# Designing an antibody Fv against a HicA family toxin

The target is a type II toxin-antitoxin system HicA family toxin from a Bacillota bacterium: MGEANRRDVESALHKKGFRRSNGSHRKFVFYTRGGKKTSVWTEISHGSSHRDLSEFILHKMADQCRLSYAQFRRLIECPMSREEYEGLLVQNGDVRE

The starting Fv, numbered sequentially along each chain (H: marks heavy-chain residues, L: light-chain residues, and target residues have no prefix): VH: DVQLQESGPGLVKPSQSLSLTCSVTGYSITSGDFWNWIRQFPGNKLEWMGYILSLGSTNYNPSLKNRVSITRDTSKNQFFLKLNSVTAEDTARYYCTRLGEVDMYWGQGTLVTVSA VL: DIVMTQSQKFMSTSVGDRVSITCKASQNVNSYLAWYQQKPGQSPKLLIYSASNRYTGVPDRFTGSGSGTDFTLTINNMKSEDLADYFCQQHRHFPLTFGAGTKLELK

Predicted structure:
């Protein structure tokens, strides 16, 4: 079972440094611990009353977050900290500093 | 206007490997979305084979996991299908597709026949 | 694997009819369901995403409904250009799976 609760994923993204962007799509943009807006973002489609995000959507979100699926699960399910995530982005050249 | 074009041999002998190329124009394969291979058998049945994502992550249909690989060349804006150990039951029209949240682009498809 | 069942392989219809094509998932897919149209000699084209949303350029005579396991594509005022194969597809769980298709034919 590779799905996840929508609200839990949104909450986890917020805790890990993503801020929700307003608009027609549910976009979350990553900010560094220093408050710098980055080009890293992910989005969750607007949906009806769905409580769970499909496994397909989670793989898309992982890719948008510059992570493997396994790393994304670690980010959302808490073992990966915001500091660890930011470090991965810097190491990979997706974010400076 | 995203365009996808499949290319590769139309005839493959049993036990050999099928190799196909998808050439993409109008959109970078590194800009996001799912870059898939889907095949359609005689009788119209569709089967998702797998995808490659903008970071190069792959996912394959478990029924094909040991035979299928999907790779890419970002400098040419192309991605590839390799299917090993083919049989006559792999005869199908092979499509490459781009799947976004609300956008779906299909290539024209290429017929691959597996025959001795 | 989630099995997608379209119980009618062929449906006979006439221009002007209301046609309903059904799709049943072997387990709950919420609304992660798409409908595709495929005309002879062409690639499949997206009609409906998220169970009920028409894709850009799709006429409003096409309506998708349902959630969970039971889904319906309805064509009101069927036109000759609507003669095609229709497929449902789920994207809640891997592997992504398609129904076997329903072919609309003239009576």
């Amino acid at each position: 079972m590779g799905e996840a609760n929508r609200r839990d994923v949104e909450s986890a993204l917020h805790k890990k440094g993503f801020r929700r962007s307003n608009g027609s799509h549910r976009k979350f943009v990553f900010y560094t611990r220093g408050g710098k807006k980055t080009s890293v973002w992910t989005e969750i489609s607007h949906g009806s009353s769905h409580r769970d995000l499909s496994e397909f959507i989670l793989h898309k979100m992982a890719d948008q977050c510059r992570l493997s699926y396994a790393q994304f699960r670690r980010l959302i399910e808490c073992p990966m900290s915001r500091e660890e995530y930011e470090g991965l982005l810097v190491q990979n050249g997706d974010v400076r500093e | 206007d995203v365009q996808l074009q499949e290319s590769g041999p139309g005839l493959v002998k049993p036990s050999q490997s099928l190799s196909l190329t998808c050439s993409v124009t109008g959109y970078s394969i590194t800009s996001g979305d799912f870059w898939n291979w889907i095949r359609q058998f005689p009788g119209n049945k569709l089967e998702w084979m797998g995808y490659i994502l903008s970071l190069g992550s792959t996912n394959y249909n478990p029924s094909l996991k040991n035979r299928v690989s999907i790779t890419r060349d970002t400098s040419k804006n192309q991605f590839f299908l390799k299917l090993n150990s083919v049989t006559a039951e792999d005869t199908a029209r092979y499509y490459c597709t781009r799947l976004g949240e609300v956008d779906m682009y299909w290539g024209q498809g290429t017929l691959v026949t597996v025959s001795a | 694997d989630i099995v997608m069942t379209q119980s009618q392989k062929f449906m006979s219809t006439s221009v002007g009819d209301r046609v309903s094509i059904t799709c049943k998932a072997s387990q709950n897919v919420n609304s992660y369901l798409a409908w595709y149209q495929q005309k002879p000699g062409q690639s499949p084209k997206l009609l409906i995403y998220s169970a009920s949303n028409r894709y850009t350029g799709v006429p409003d005579r096409f309506t998708g409904s349902g959630s969970g396991t039971d889904f319906t594509l309805t064509i009101n005022n069927m036109k000759s250009e609507d003669l095609a194969d229709y497929f449902c597809q789920q994207h809640r769980h891997f592997p992504l799976t398609f129904g076997a298709g329903t072919k609309l034919e003239l009576k």

All structures and binding effects described here are computed predictions, with no laboratory test behind them.

## H:E101R

Compared with the starting design, our first template, H:E101R is predicted to bind worse. In CDR-H3, H:E101 rests against S45 near the like-charged E43. Arginine might seem a remedy for that repulsion, but the variant cannot be placed reliably, so the cause of the decline is unclear. Glutamate stays.

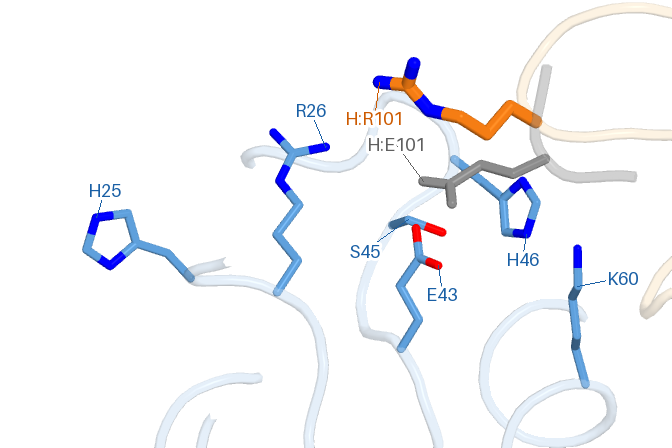
H:E101R near E43 and S45, with the old side chain gray, the new one orange and target residues blue. The close-ups each come from a single predicted structure, whose polar contacts are dashed; some don't hold up in repeat predictions, and the text doesn't count them.

## L:R92N

The binder bearing L:R92N is predicted to engage the target more tightly and becomes the template. This CDR-L3 arginine forms salt bridges with E3 and D52 and touches S54. Asparagine keeps only the backbone-to-backbone hydrogen bond with E55. The contacts do not explain the gain, though exposed salt bridges often barely repay the cost of shedding water and immobilizing a long side chain.

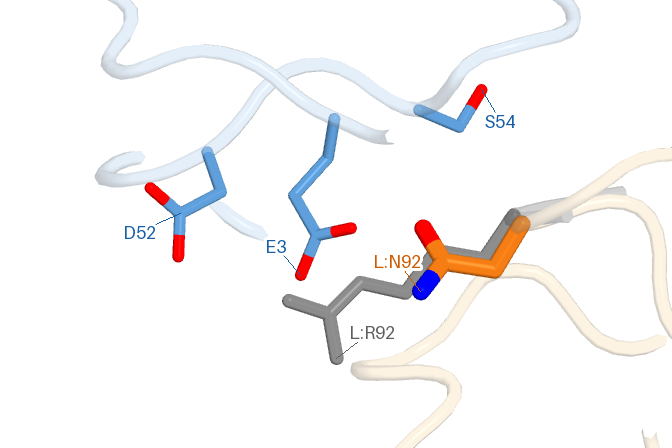
L:R92N with E3, D52 and S54.

## H:L55H and H:S57N

Predicted affinity improves with H:L55H and H:S57N, and both carry forward. In CDR-H2, histidine keeps leucine's backbone bond to D63 and adds a hydrogen bond to R66. Where serine merely grazed S68, asparagine bonds to the L67 backbone and, through its own backbone, to D63. The H:G56 backbone joins in too. This polar network around a helical aspartate plausibly explains the pair's benefit.

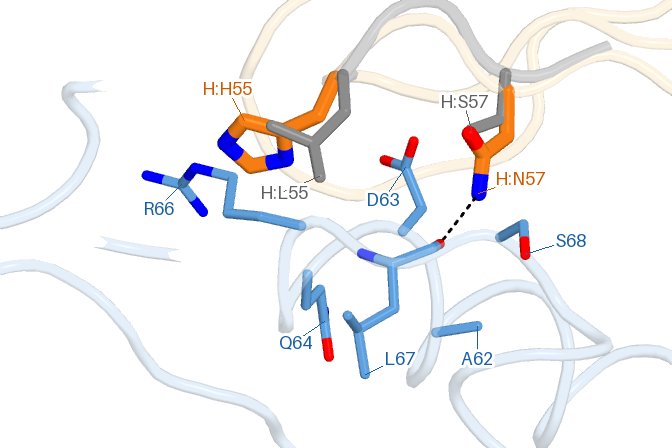
H:L55H and H:S57N near D63, R66 and L67, with the old binder laid onto the new pose.

## H:E101Q and L:Y32Q

The variant with H:E101Q and L:Y32Q is judged about equal in predicted binding, so the template stands. H:Q101 keeps a hydrogen bond to S45 but loses those to the H46 and G47 backbone. In CDR-L1, glutamine gives up tyrosine's packing against H50, S54 and I57, and CDR-L3 loses contacts with E55 and F56. Evidently, lost contacts need not change the prediction.

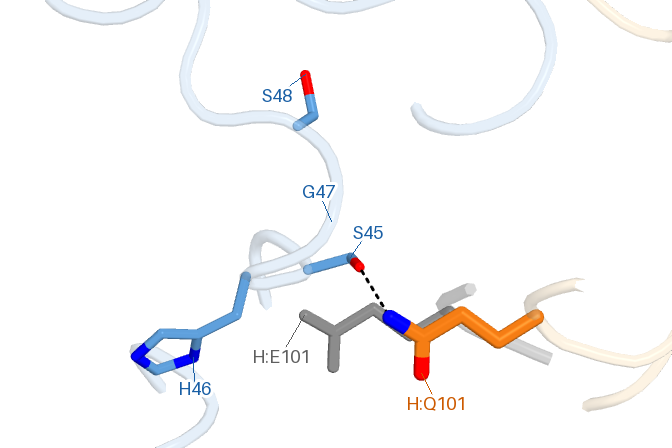
H:E101Q beside S45, H46 and G47.

## H:G32D and H:S54K

With H:G32D and H:S54K, the binder is expected to hold the target more tightly, and both enter the template. CDR-H1 position 32 keeps its backbone bond to K60. H:K54 keeps the backbone bond to D63 but loses serine's side-chain bond, while L:H93 gains one to E3. Each new charge complements its target neighbor, which may help, although no salt bridge appears.

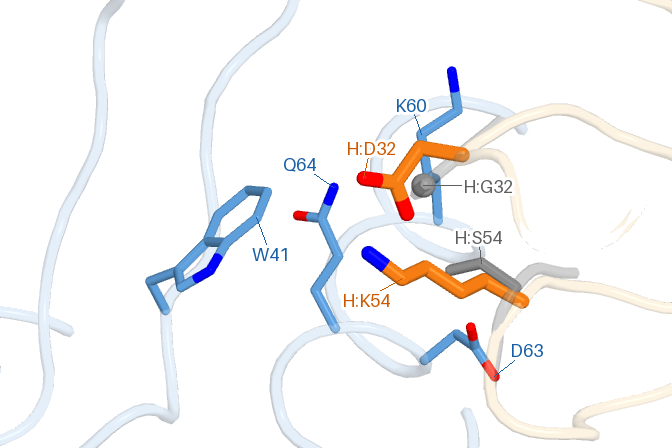
H:G32D and H:S54K near K60, D63 and Q64.

## H:D32Y

Predicted affinity after H:D32Y is essentially unchanged, and aspartate stays. Tyrosine finds no lasting partner and the backbone bond to K60 disappears, while neighboring H:D33 settles against K60. The aspartate therefore seems dispensable here.

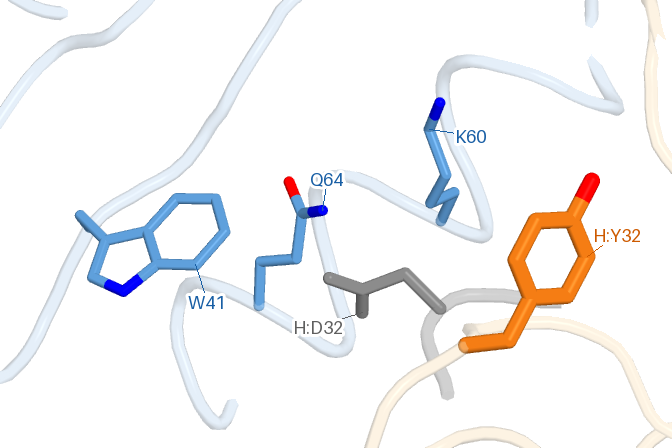
H:D32Y with W41, K60 and Q64.

## H:D32N and L:H91R

Modelled binding with H:D32N and L:H91R is equivalent to the template's, so neither is kept. Asparagine preserves the K60 backbone bond and touches W41 on a target strand. In CDR-L3, histidine's packing against F56 gives way to arginine's faint contact with S54 and F56, and L:L96 leaves F56 too. The changes may be minor, or may offset each other.

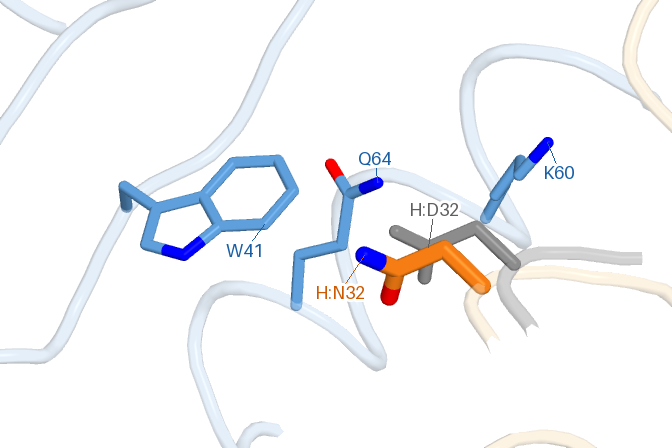
H:D32N among W41, K60 and Q64.

## H:D32R, L:Y32K and L:N92W

The binder bearing H:D32R, L:Y32K and L:N92W is predicted to bind about as tightly as the template, which remains. H:R32 trades the K60 backbone bond for an E43 salt bridge and an S45 hydrogen bond, but sits near the positive K60. L:K32 loses tyrosine's contacts with S54 and I57, and L:W92 exchanges the E55 backbone bond for packing against E3. Gains and losses may cancel.

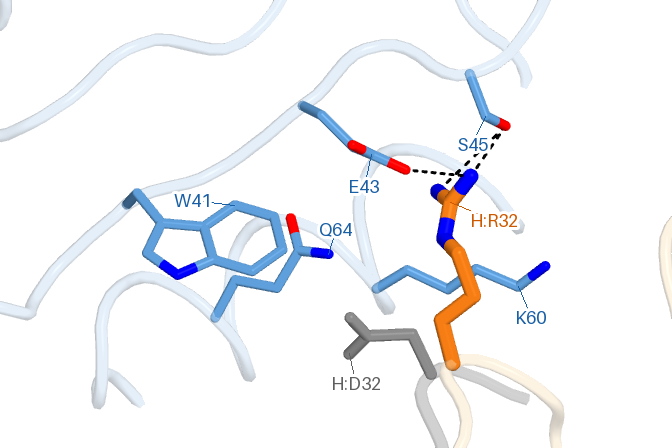
H:D32R near E43, S45 and K60.

## H:L53S and L:N92R

Predicted affinity falls sharply with H:L53S and L:N92R, and both are discarded. Serine adds a hydrogen bond to D63, which leucine simply leaned against, and arginine restores the E3 salt bridge. However, H:K54 and H:G56 lose their backbone bonds to D63, as does H:D32 to K60. Leucine may brace these loops, but the substitution at L:92 also undoes an earlier gain, so blame cannot be assigned.

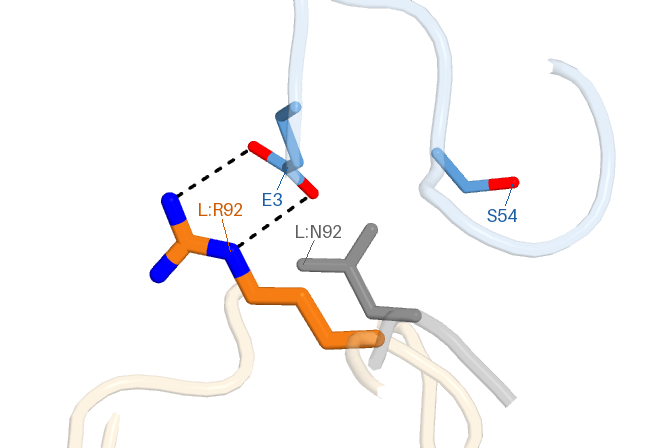
L:N92R with E3 and S54.

## H:N57P and L:F94E

The variant with H:N57P and L:F94E is judged comparable in predicted binding and is not adopted. Proline, lacking a backbone NH, loses asparagine's bonds to D63 and L67, while H:H55 shifts its bonding from R66 toward D63. In CDR-L3, glutamate retains contact with E55 and F56, but loses H59 and brings like charge near E55. New bonds, including one from H:N59 to the target's H59, may compensate.

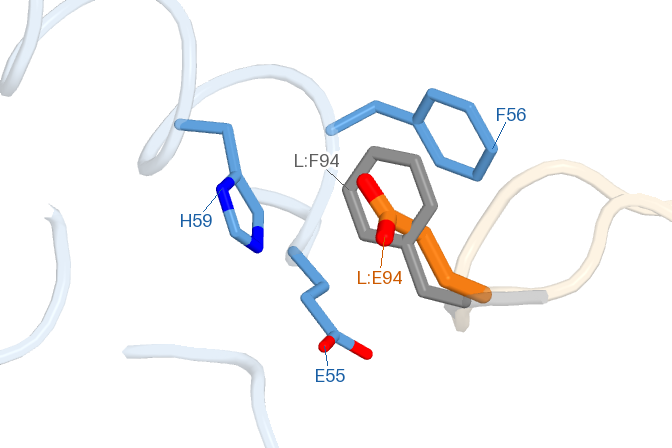
L:F94E beside E55, F56 and H59.

## H:F34Y and H:G100N

With H:F34Y and H:G100N, the binder is predicted to engage more tightly, giving a new template. In CDR-H1, tyrosine keeps phenylalanine's packing against F56 and K60, reaches H59, and hydrogen-bonds to the backbone of F56 and K60. In CDR-H3, asparagine brushes F56 where glycine had no stable contact, and H:E101 also meets F56. The added hydroxyl is an attractive explanation, but this pair does not isolate it.

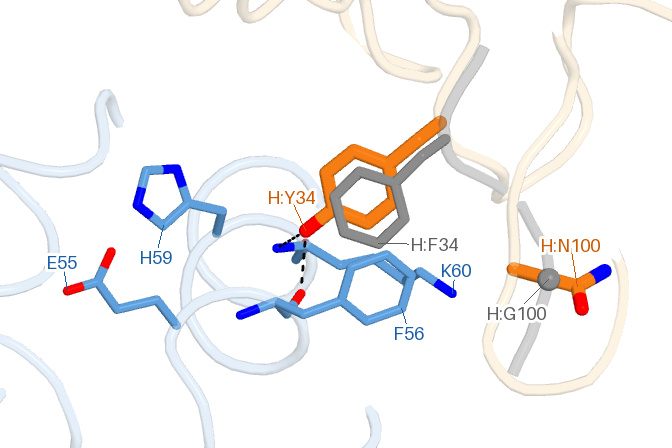
H:F34Y and H:G100N near E55, F56, H59 and K60.

## H:L53W and H:G56E

Predicted affinity is greatly reduced by H:L53W and H:G56E, so the template stands. The leucine lies against D63, and the glycine backbone bonds to it. The variant yields no dependable binding arrangement. Tryptophan may crowd the helix, while glutamate could repel D63 or strain a turn suited to glycine.

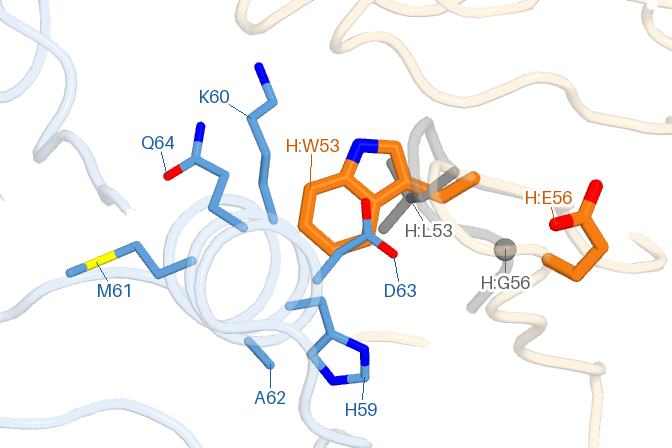
H:L53W and H:G56E near K60, D63 and Q64, with the variant laid onto the earlier design's pose.

## H:D32L, L:N28S and L:N92S

Modelled binding with H:D32L, L:N28S and L:N92S is far worse, and none is kept. In this template H:D32 bonds to both K60 and Q64, whereas leucine only nestles against W41 and Q64. L:S28 loses a faint CDR-L1 contact with E3. L:S92 keeps asparagine's bonds to E3 and E55, though L:H93 loses its E55 bond. Given the earlier tolerance at H:32, these losses do not clearly explain so large a drop.

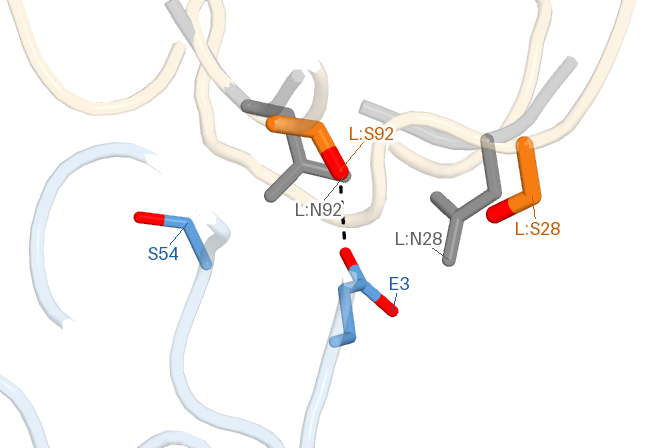
L:N92S and L:N28S with E3 and S54.

## H:N59G, H:L99E and L:H93K

The binder bearing H:N59G, H:L99E and L:H93K is expected to bind more tightly, and all three carry forward. Glycine drops a marginal CDR-H2 contact with the target's H59, and glutamate lies against F56 as leucine did in CDR-H3. Lysine touches G2 and E55, giving up histidine's E3 contact and E55 hydrogen bond. Its charge may suit this acidic patch. New packing by H:L53 against K60, H:E101 against I57 and L:L96 against F56 could also contribute.

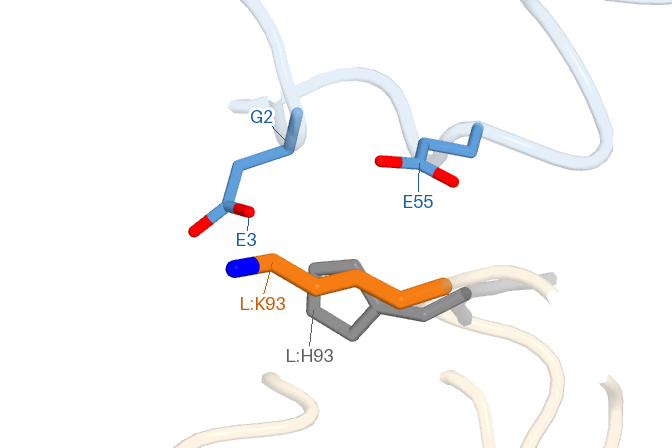
L:H93K with G2, E3 and E55.

## H:D32N

Predicted affinity after H:D32N alone is about the same, so aspartate remains. Asparagine keeps the K60 backbone bond, loses the Q64 contacts and removes a negative charge near D63. Again, this position does not seem to need an acid.

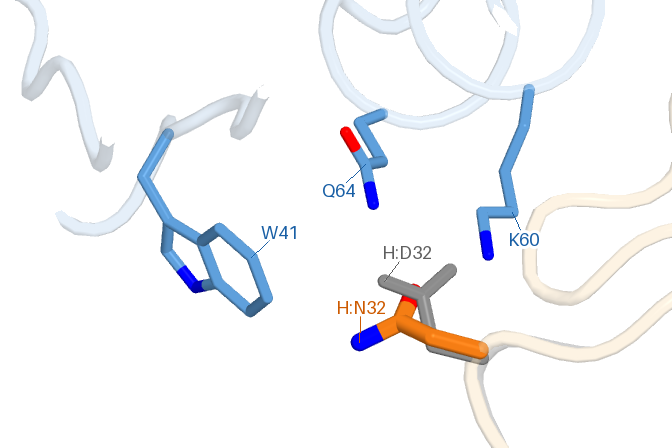
H:D32N alongside W41, K60 and Q64.

## L:K93V and L:F94T

The variant with L:K93V and L:F94T is judged worse in predicted binding and is set aside. Valine touches E55 but loses G2 and lysine's charge. Threonine bonds to E55 through its side chain rather than its backbone and keeps F56, but loses H59. H:E101 and L:H91 also leave F56, although H:Y51 reaches it. Since L:F94E was tolerated in another pairing, the missing ring may not be the whole explanation.

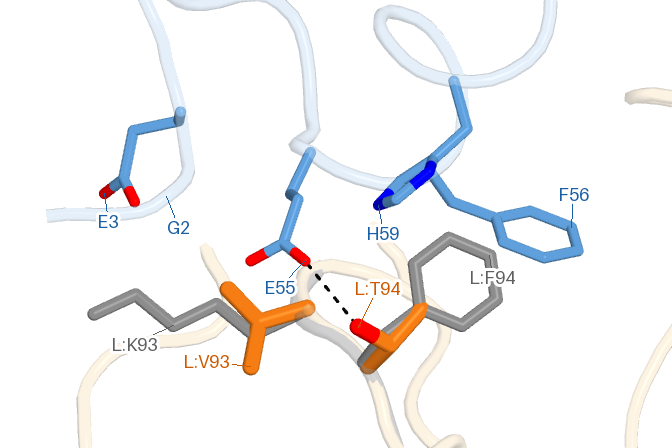
L:F94T and L:K93V near G2, E55, F56 and H59.

## H:Y34F and H:H55R

With H:Y34F and H:H55R, the binder is predicted to engage less tightly, and the template holds. Phenylalanine still packs against the helix but cannot make tyrosine's hydrogen bonds. Arginine replaces histidine's bond to R66 with a like-charge encounter, and H:G56 and H:N57 lose their backbone bonds to D63. Either substitution could be responsible.

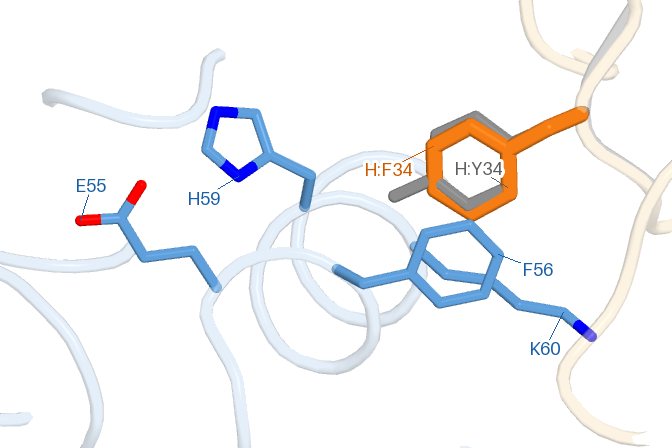
H:Y34F beside F56, H59 and K60.

## H:Y34P

Predicted affinity drops steeply with H:Y34P, so tyrosine stays. Proline touches only F56, losing the K60 packing and both hydrogen bonds. H:D32 also loses its bonds to K60 and Q64, and a new salt bridge from H:D33 to K60 does not make up the difference. This single substitution shows that the position matters, probably through both the ring's contacts and the loop's shape.

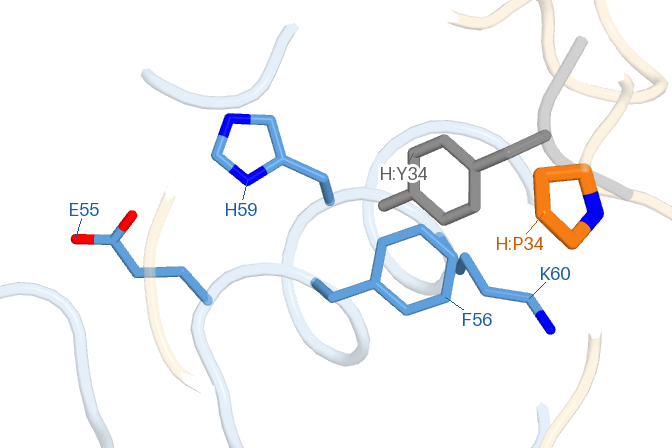
H:Y34P with F56, H59 and K60.

## The best design and what the target favors

The best design is predicted to bind far better than the start, with a confidently modelled interface. It carries H:G32D, H:F34Y, H:S54K, H:L55H, H:S57N, H:N59G, H:L99E, H:G100N, L:R92N and L:H93K.

Its sequence is: VH: DVQLQESGPGLVKPSQSLSLTCSVTGYSITSDDYWNWIRQFPGNKLEWMGYILKHGNTGYNPSLKNRVSITRDTSKNQFFLKLNSVTAEDTARYYCTRENEVDMYWGQGTLVTVSA VL: DIVMTQSQKFMSTSVGDRVSITCKASQNVNSYLAWYQQKPGQSPKLLIYSASNRYTGVPDRFTGSGSGTDFTLTINNMKSEDLADYFCQQHNKFPLTFGAGTKLELK

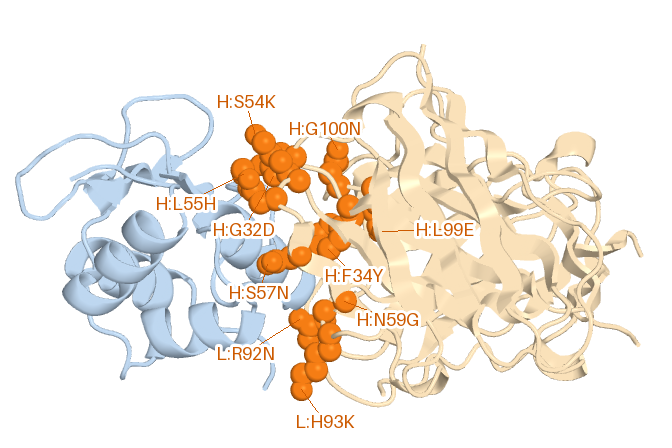
The final complex, with the target pale blue, the binder pale orange and side chains that differ from the start as orange spheres.

The predictions favor a binder that grips the target helix from E55 to Q64. At its center, they favor tyrosine at H:34, packing against F56 and K60 while bonding to their backbone. H:Y51 bonds to H59, and L:H91, L:F94 and L:L96 help surround F56.

At D63, they favor backbone hydrogen bonds from H:54 through H:57, with leucine at H:53, glycine at H:56 and histidine at H:55 reaching R66. At E55, they favor asparagine over arginine at L:92, with lysine nearby at L:93, although that lysine's benefit was never isolated. H:32 accepts several polar or aromatic side chains, and L:Y32 was replaced without net loss in two combinations.

The predictions argue against proline at H:34 and arginine at H:101 or L:92. On evidence from combined substitutions only, they also discourage resizing H:L53, putting an acid at H:56, placing arginine beside R66, and shrinking L:93 and L:94 together. Throughout, an added salt bridge is a poor guide to predicted improvement.